# Minibinder edits against a Galerucinae odorant receptor

The target is an odorant receptor from Galerucinae, possibly a single domain of it.

Target sequence: MMETLEHLVLRFEHVGDTFVEAFSESNKTIRRQKFFNAVRYHQAVIGMGTLLNECFSPCMMVHISLTGPFLGVCGYTFLTRIPLDSSALLVGWIVSTYIVCLGGQRLMEASMSVGTIMERINWYDVETNLQKDLILVMSRSRKPMYLRAGPFGPITYATIVMILKTSYSYVTLLKQTM

Starting binder sequence: SMFAEVAIELLSMSPDNLDKNIARVERLLKNTSDEDFKEFYTILIKGLKEMKAMHKAMRDFLKQ

Here is the predicted structure of the unmutated complex.
Amino acid sequence: MMETLEHLVLRFEHVGDTFVEAFSESNKTIRRQKFFNAVRYHQAVIGMGTLLNECFSPCMMVHISLTGPFLGVCGYTFLTRIPLDSSALLVGWIVSTYIVCLGGQRLMEASMSVGTIMERINWYDVETNLQKDLILVMSRSRKPMYLRAGPFGPITYATIVMILKTSYSYVTLLKQTM
Amino acid sequence: SMFAEVAIELLSMSPDNLDKNIARVERLLKNTSDEDFKEFYTILIKGLKEMKAMHKAMRDFLKQ
């Protein structure tokens, strides 16, 4: 999964490069052609991200919903006794969750980077019909692409905070009932 | 424990969804001529198979 996210991040960055290349072209006809090709590529990469979310969203929902309670139960077991196998699983699950959240954060940032690059292009010097298309691309680029966990919403660094709070609540509850 | 039993049940439901999505992306890969999409679909299928294996390992561990 991380390899798939990294690939998509690189494709969003490459989209930005193709827009820069298009606007380096001095011939109006060739520039328009390169711009439309970059727009089609951007749309294709957005489609790739949508498919990734459709494929992974349900299993991410299961993973995220189990992580908080699991860490709480394992954390409580660790505090009351220290079985080596529970410690190894706990560390592995924390690392796995962190890596997923990092990937989701990076995807969001990369999808927004296209808009940042578009804002730096001097679009005031571009022909009027191309300016309209440029504005549409900038508008689309301001909507970040998130890795999603079904109804739980986007997987970001905020997801880590939510998981840790849930885990702590379970530890506290288990201490009070024992 | 009850948590382990609930977690095993939920992790047992995910392989069918992952298999469905693997089959979907495999059909898309077969039906495309675009090299960029072929590359993405190949990596996506690999990622889905890895996720399926990971959920199976988690389920097997909890059953111990």

Every structure and binding outcome here is a prediction, and none comes from measurement.

## Trial 1: R24Y

R24Y, in the binder's first helix, outperforms the starting design in silico and becomes the parent sequence. The arginine forms a salt bridge with target E54, whereas the tyrosine rests against target L51, which binder L28, Y41 and L44 also touch. Extending this nonpolar cluster may be worth more than the ion pair. Farther away, binder F3 gains target L66, while binder H55 meets target V62 and hydrogen-bonds to target H63, so the benefit need not be purely local.

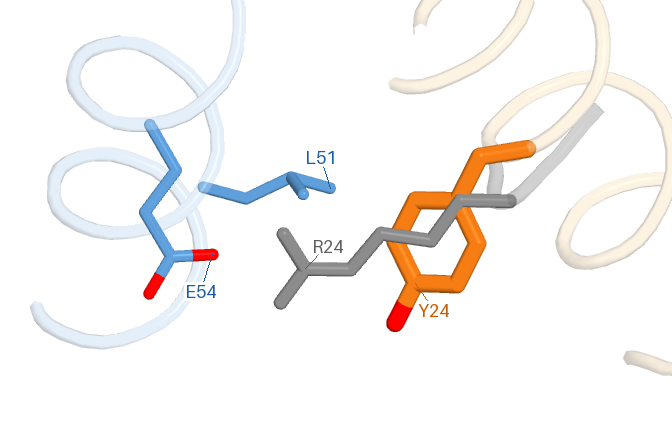
R24Y is shown with target L51 and E54, with the old side chain in gray, the new one in orange and target residues in blue. Here and below, any dashes link polar atoms that lie close in one sampled model; the text counts only contacts that most of the models share.

## Trial 2: N21K

With N21K, the binder underperforms the parent sequence by a wide margin in silico, and the edit is dropped. The first-helix asparagine lies against target C55 and hydrogen-bonds to its backbone. The lysine variant cannot be placed reliably on the target, so its contacts are unknown. A short, neutral amide plausibly suits this close approach to the backbone better than a long, charged chain.

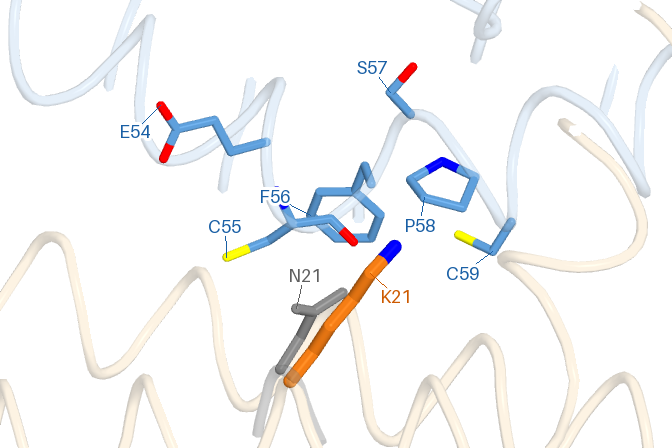
N21K, laid onto the earlier design's pose, is shown with target E54, C55, F56, S57, P58 and C59.

## Trial 3: M54Q

M54Q, in the second helix, greatly outperforms the parent sequence in silico and is carried forward alongside R24Y. Methionine only leans against target S96. Glutamine hydrogen-bonds to that serine and lies against target W93, suggesting that this site rewards a polar tip on a chain of similar length.

The surrounding contacts shift too. Binder F3, L10 and L11 gain target Y170, V62 and W93, respectively, while binder M58 leaves target H63 and binder F61 leaves target F70. The new hydrogen bond may help settle both helices.

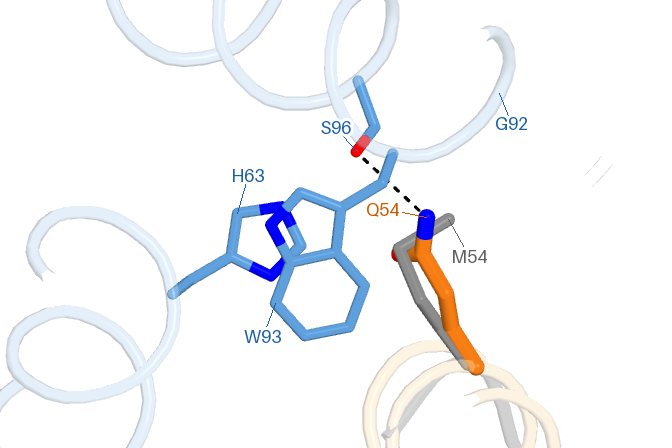
M54Q is shown with target H63, G92, W93 and S96.

## Trial 4: M58L

The M58L variant substantially underperforms the parent sequence in silico and is set aside. From the second helix, methionine reaches target F70, L89, L90 and W93, but leucine retains only W93. Binder F3 also loses target Y170 and binder H55 loses its packing against target H63, although binder M51 gains target F56. Both side chains are hydrophobic, so the likely difference is shape: a flexible, unbranched chain can span a pocket that shorter, branched leucine cannot.

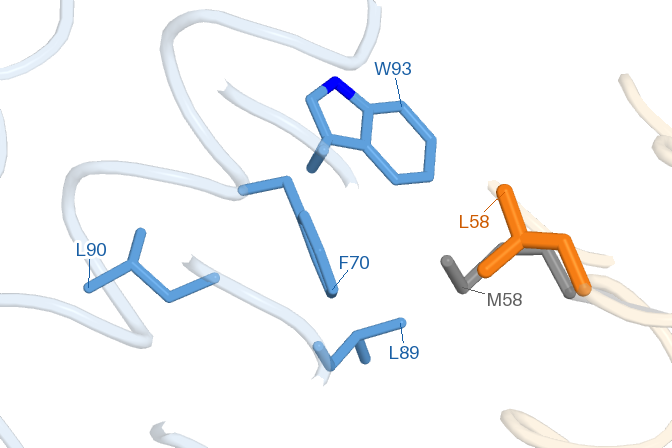
M58L is shown with target F70, L89, L90 and W93.

## Trial 5: F40Y

F40Y performs on a par with the parent sequence in silico, so phenylalanine stays. The second-helix ring keeps target H7 and M48, and as tyrosine it adds target T4, L8 and a hydrogen bond to the M48 backbone. Binder M51 also picks up target F56. However, binder D36 and E50 lose their backbone hydrogen bonds with target R11 and M1, and binder L44 loses target T4. The gains and losses may simply cancel.

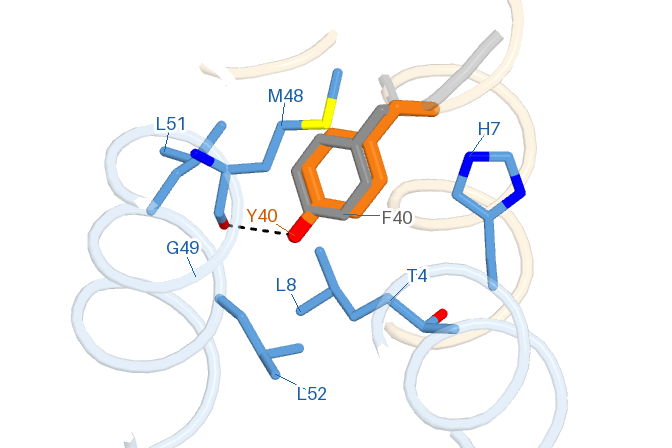
F40Y is shown with target T4, H7, L8, M48, G49, L51 and L52.

## Trial 6: L10I

In silico, L10I underperforms the parent sequence, and leucine is retained. This first-helix position touches target V62, and isoleucine keeps that contact while adding target L66. The contacts therefore do not explain the decline. Branching next to the backbone may fit the space less well, or suit the helix less than leucine does.

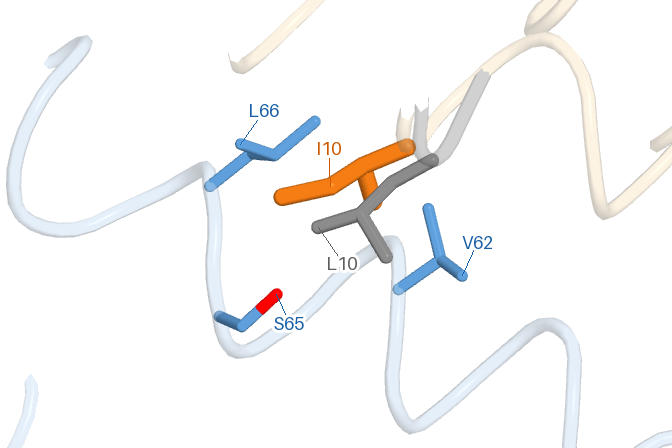
L10I is shown with target V62, S65 and L66.

## Trial 7: F37M

Making F37M in the second helix leaves the binder level with the parent sequence in silico, and the edit is not adopted. Phenylalanine covers target A44 and M48, whereas methionine touches only M48. Neither the aromatic ring nor the A44 contact appears essential when a nonpolar side chain still meets M48.

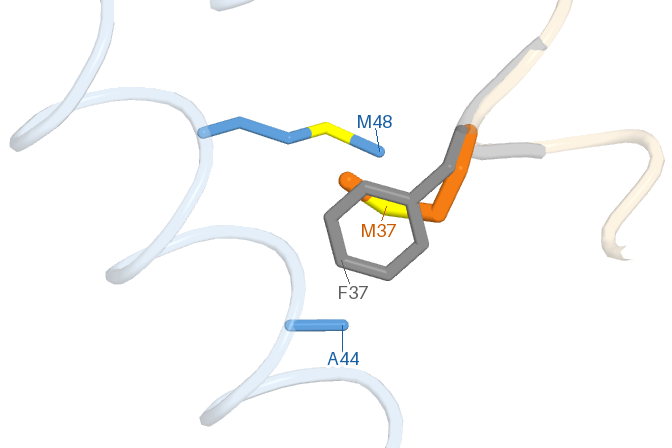
F37M is shown with target A44 and M48.

## Trial 8: F37L

F37L roughly matches the parent sequence in silico and is not carried forward. Like methionine, leucine gives up the phenylalanine's contact with target A44 and stays against target M48. A branched chain serves about as well as a straight one here, which suggests that this patch is much less particular about shape than the pocket around binder M58.

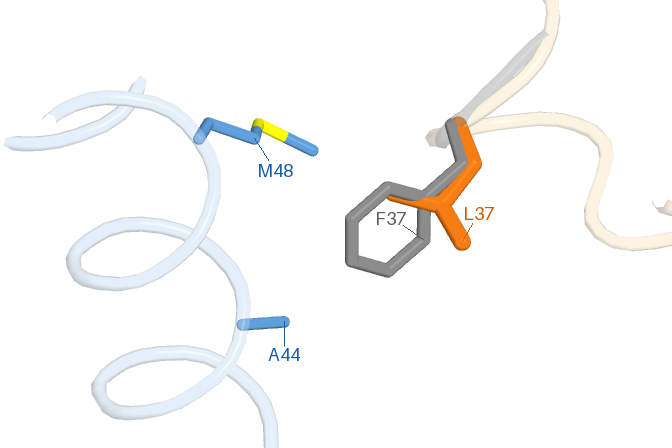
F37L is shown with target A44 and M48.

## Trial 9: L10F

L10F underperforms the parent sequence heavily in silico and is discarded. The ring meets target L66 in place of the leucine's partner, V62. Binder F3 loses target Y170, and binder L11 and Q54 both lose target W93. All of these contacts had appeared with M54Q. A rigid, bulky ring may disturb how the first helix sits, with effects that spread to the second.

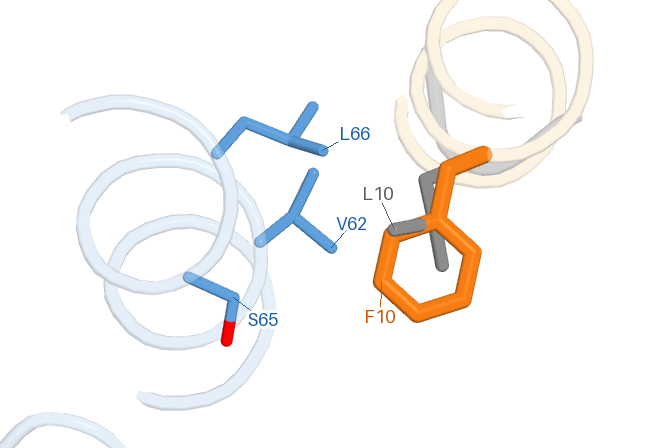
L10F is shown with target V62, S65 and L66.

## Trial 10: L48M

L48M neither outperforms nor underperforms the parent sequence appreciably in silico, so leucine remains. Either side chain at this second-helix position rests against target C55 and F56, consistent with a site that accepts different nonpolar chains of similar size. Binder L44 gains target L52, and binder F3 loses target Y170. Losing Y170 is thus not necessarily costly by itself.

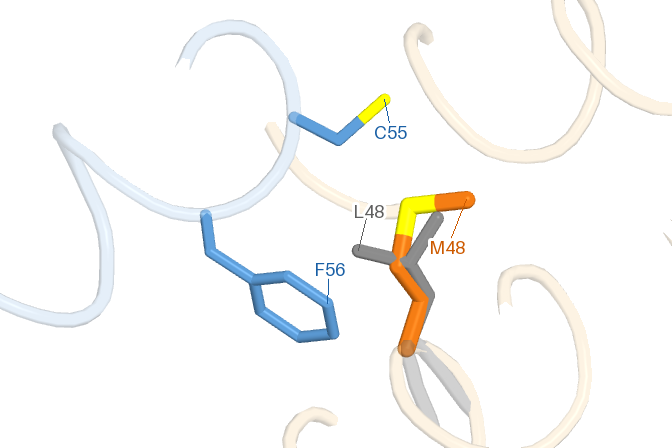
Binder edit L48M is shown with target C55 and F56.

## Trial 11: L10Q

The binder carrying L10Q underperforms the parent sequence in silico, and the edit is left behind. Where leucine sits against target V62, glutamine only grazes V62 and L66, and binder F3 loses target Y170. Glutamine has a hydroxyl partner at binder position 54, but here its amide faces aliphatic side chains. Polarity alone cannot account for this position's preferences, since isoleucine and phenylalanine also fall short, so a snug fit probably matters too.

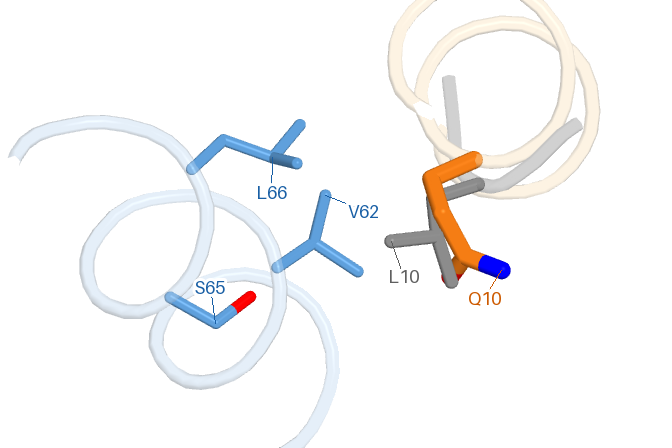
L10Q is shown with target V62, S65 and L66.

## Trial 12: D36E

D36E makes no real difference in silico, and the parent sequence keeps its aspartate. Both acids at this second-helix position lie against target R11, form a salt bridge with it and share a backbone hydrogen bond with it. The flexible arginine can probably accommodate the extra methylene. Since both residues are negative, this trial shows tolerance of length without testing the need for charge.

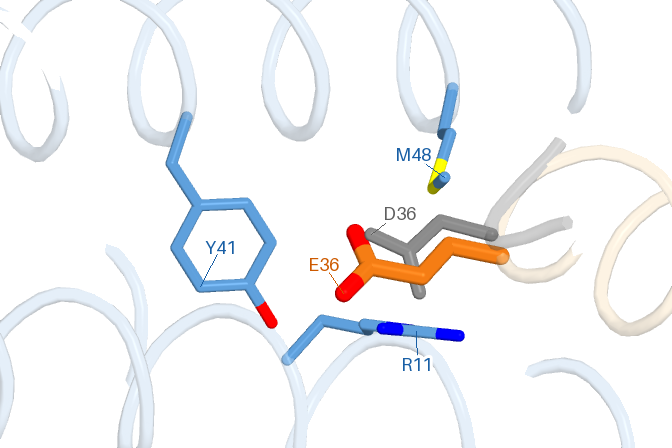
D36E is shown with target R11, Y41 and M48.

## Trial 13: A7M

A7M, in the first helix, underperforms the parent sequence in silico and is not kept. Alanine touches target L66, and methionine extends to target F70 as well. Meanwhile, binder F3, one turn away, loses both L66 and F70. The longer chain appears to take over surface that its neighbor already covers, so a small residue may be valuable here for the room it leaves.

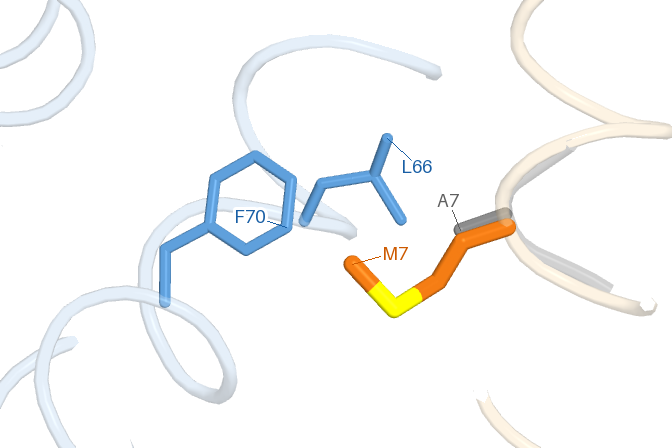
A7M is shown with target L66 and F70.

## Trial 14: A7Y

In silico, A7Y underperforms the parent sequence by a large margin, so alanine stays. Despite its size, tyrosine touches only target L66, just as alanine does. Binder F3, L11 and M58 lose target Y170, W93 and L89, respectively, while binder M51 gains target F56. Together with A7M, this suggests that the first helix lies too close to the target here to take extra bulk without disturbing other contacts.

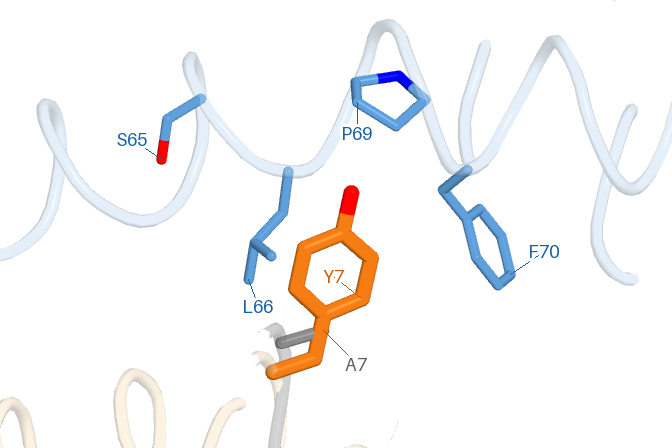
A7Y is shown with target S65, L66, P69 and F70.

## Trial 15: F37Y

F37Y comes out about even with the parent sequence in silico and is not taken up. Tyrosine preserves the phenylalanine's contacts with target A44 and M48, and its hydroxyl finds no hydrogen-bond partner on the target. Nearby, binder F40 loses target H7. As with methionine and leucine, offering some nonpolar surface to M48 seems to be enough.

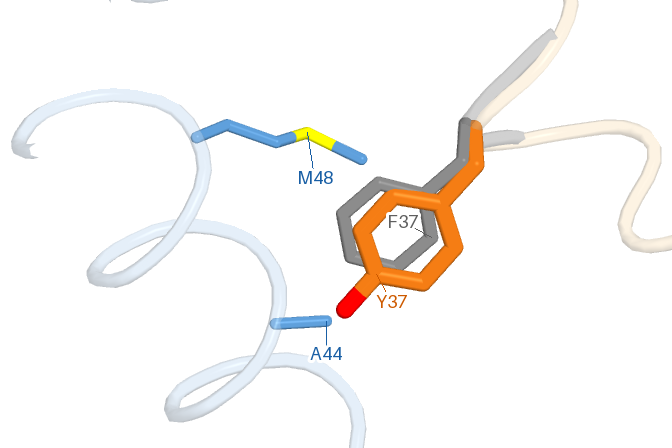
F37Y is shown with target A44 and M48.

## Trial 16: L10Y

L10Y markedly underperforms the parent sequence in silico, and leucine is again retained. Like phenylalanine, tyrosine trades target V62 for L66. Binder F3 loses target L66 and Y170, and binder L11 loses target W93. On the second helix, binder K46, M51 and M58 gain packing against target E3, F56 and H63, apparently without compensating. Both aromatic rings fare worse than isoleucine or glutamine, pointing to bulk as the greatest liability at this position.

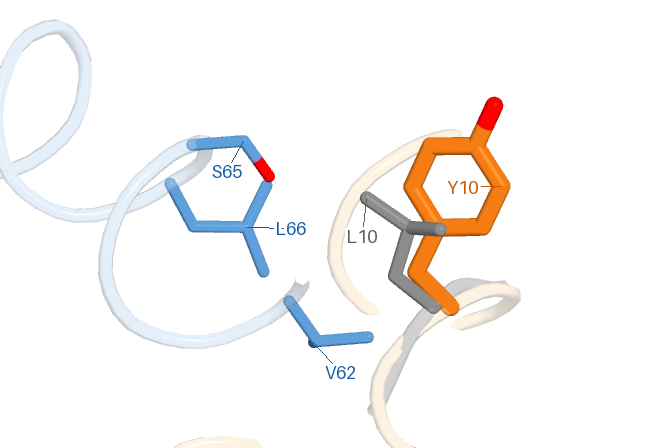
L10Y is shown with target V62, S65 and L66.

## Trial 17: F61H

With F61H, near the end of the second helix, the binder is comparable to the parent sequence in silico, and phenylalanine is kept. Histidine maintains the contacts with target S86, a loop residue, and target L89, and adds a hydrogen bond to S86. That bond may only offset the smaller nonpolar surface and the cost of shedding water. A new hydrogen bond to serine does not guarantee a gain.

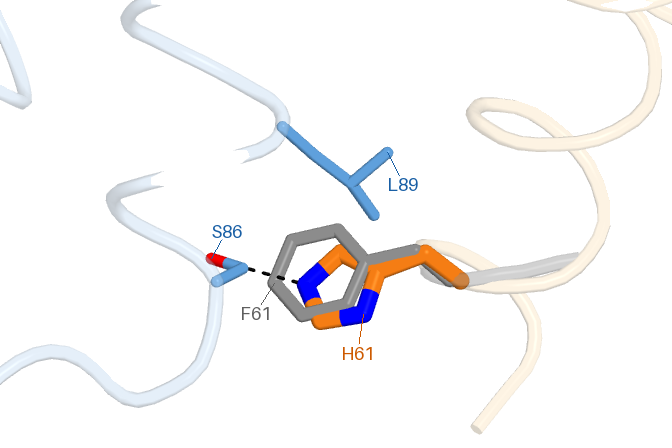
F61H is shown with target S86 and L89.

## The resulting design

The best design overall is R24Y/M54Q, which far outperforms the starting design in silico and has a confidently predicted interface.

Final binder sequence: SMFAEVAIELLSMSPDNLDKNIAYVERLLKNTSDEDFKEFYTILIKGLKEMKAQHKAMRDFLKQ

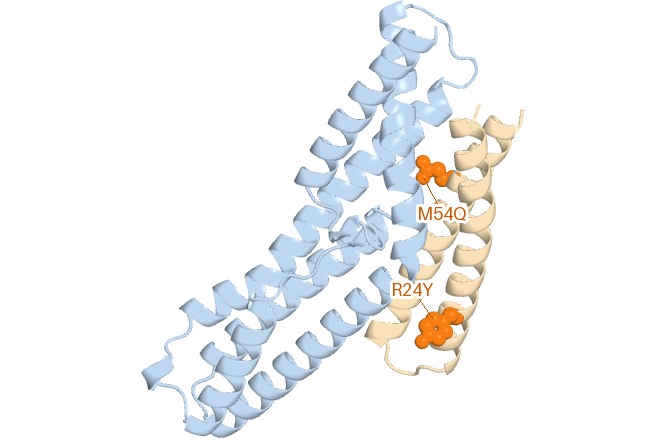
The whole final complex is shown with the target in pale blue, the binder in pale orange and the side chains that differ from the start as orange spheres.

## What the predictions favor for this target

The predictions favor a closely fitted, largely nonpolar face across both binder helices, with a few well-placed polar groups. On the first helix, they favor small alanine at position 7 against target L66, leucine at 10 against target V62, asparagine at 21 bonding to the target C55 backbone, and tyrosine over arginine at 24 beside target L51. On the second, they favor glutamine at 54, pairing with target S96 beside W93, and methionine at 58, spanning target F70, L89, L90 and W93.

Other second-helix positions are more permissive, though none of their edits improves predicted binding. Position 36 accepts either acid opposite target R11, and 37 accepts aromatic or aliphatic chains against target M48. Position 40 takes phenylalanine or tyrosine, 48 leucine or methionine, and 61 phenylalanine or histidine. Binder F3, L11, L44 and H55 also contribute to the modelled interface, as do the salt bridges from binder E39 and K46 to target R11 and E3, but these residues remain unedited and their requirements are untested.

The predictions weigh most heavily against aromatic rings at binder positions 7 and 10, lysine at 21 and leucine at 58. They also disfavor methionine at 7 and isoleucine or glutamine at 10. Above all, they favor side chains that fit their own site while leaving their neighbors' contacts intact.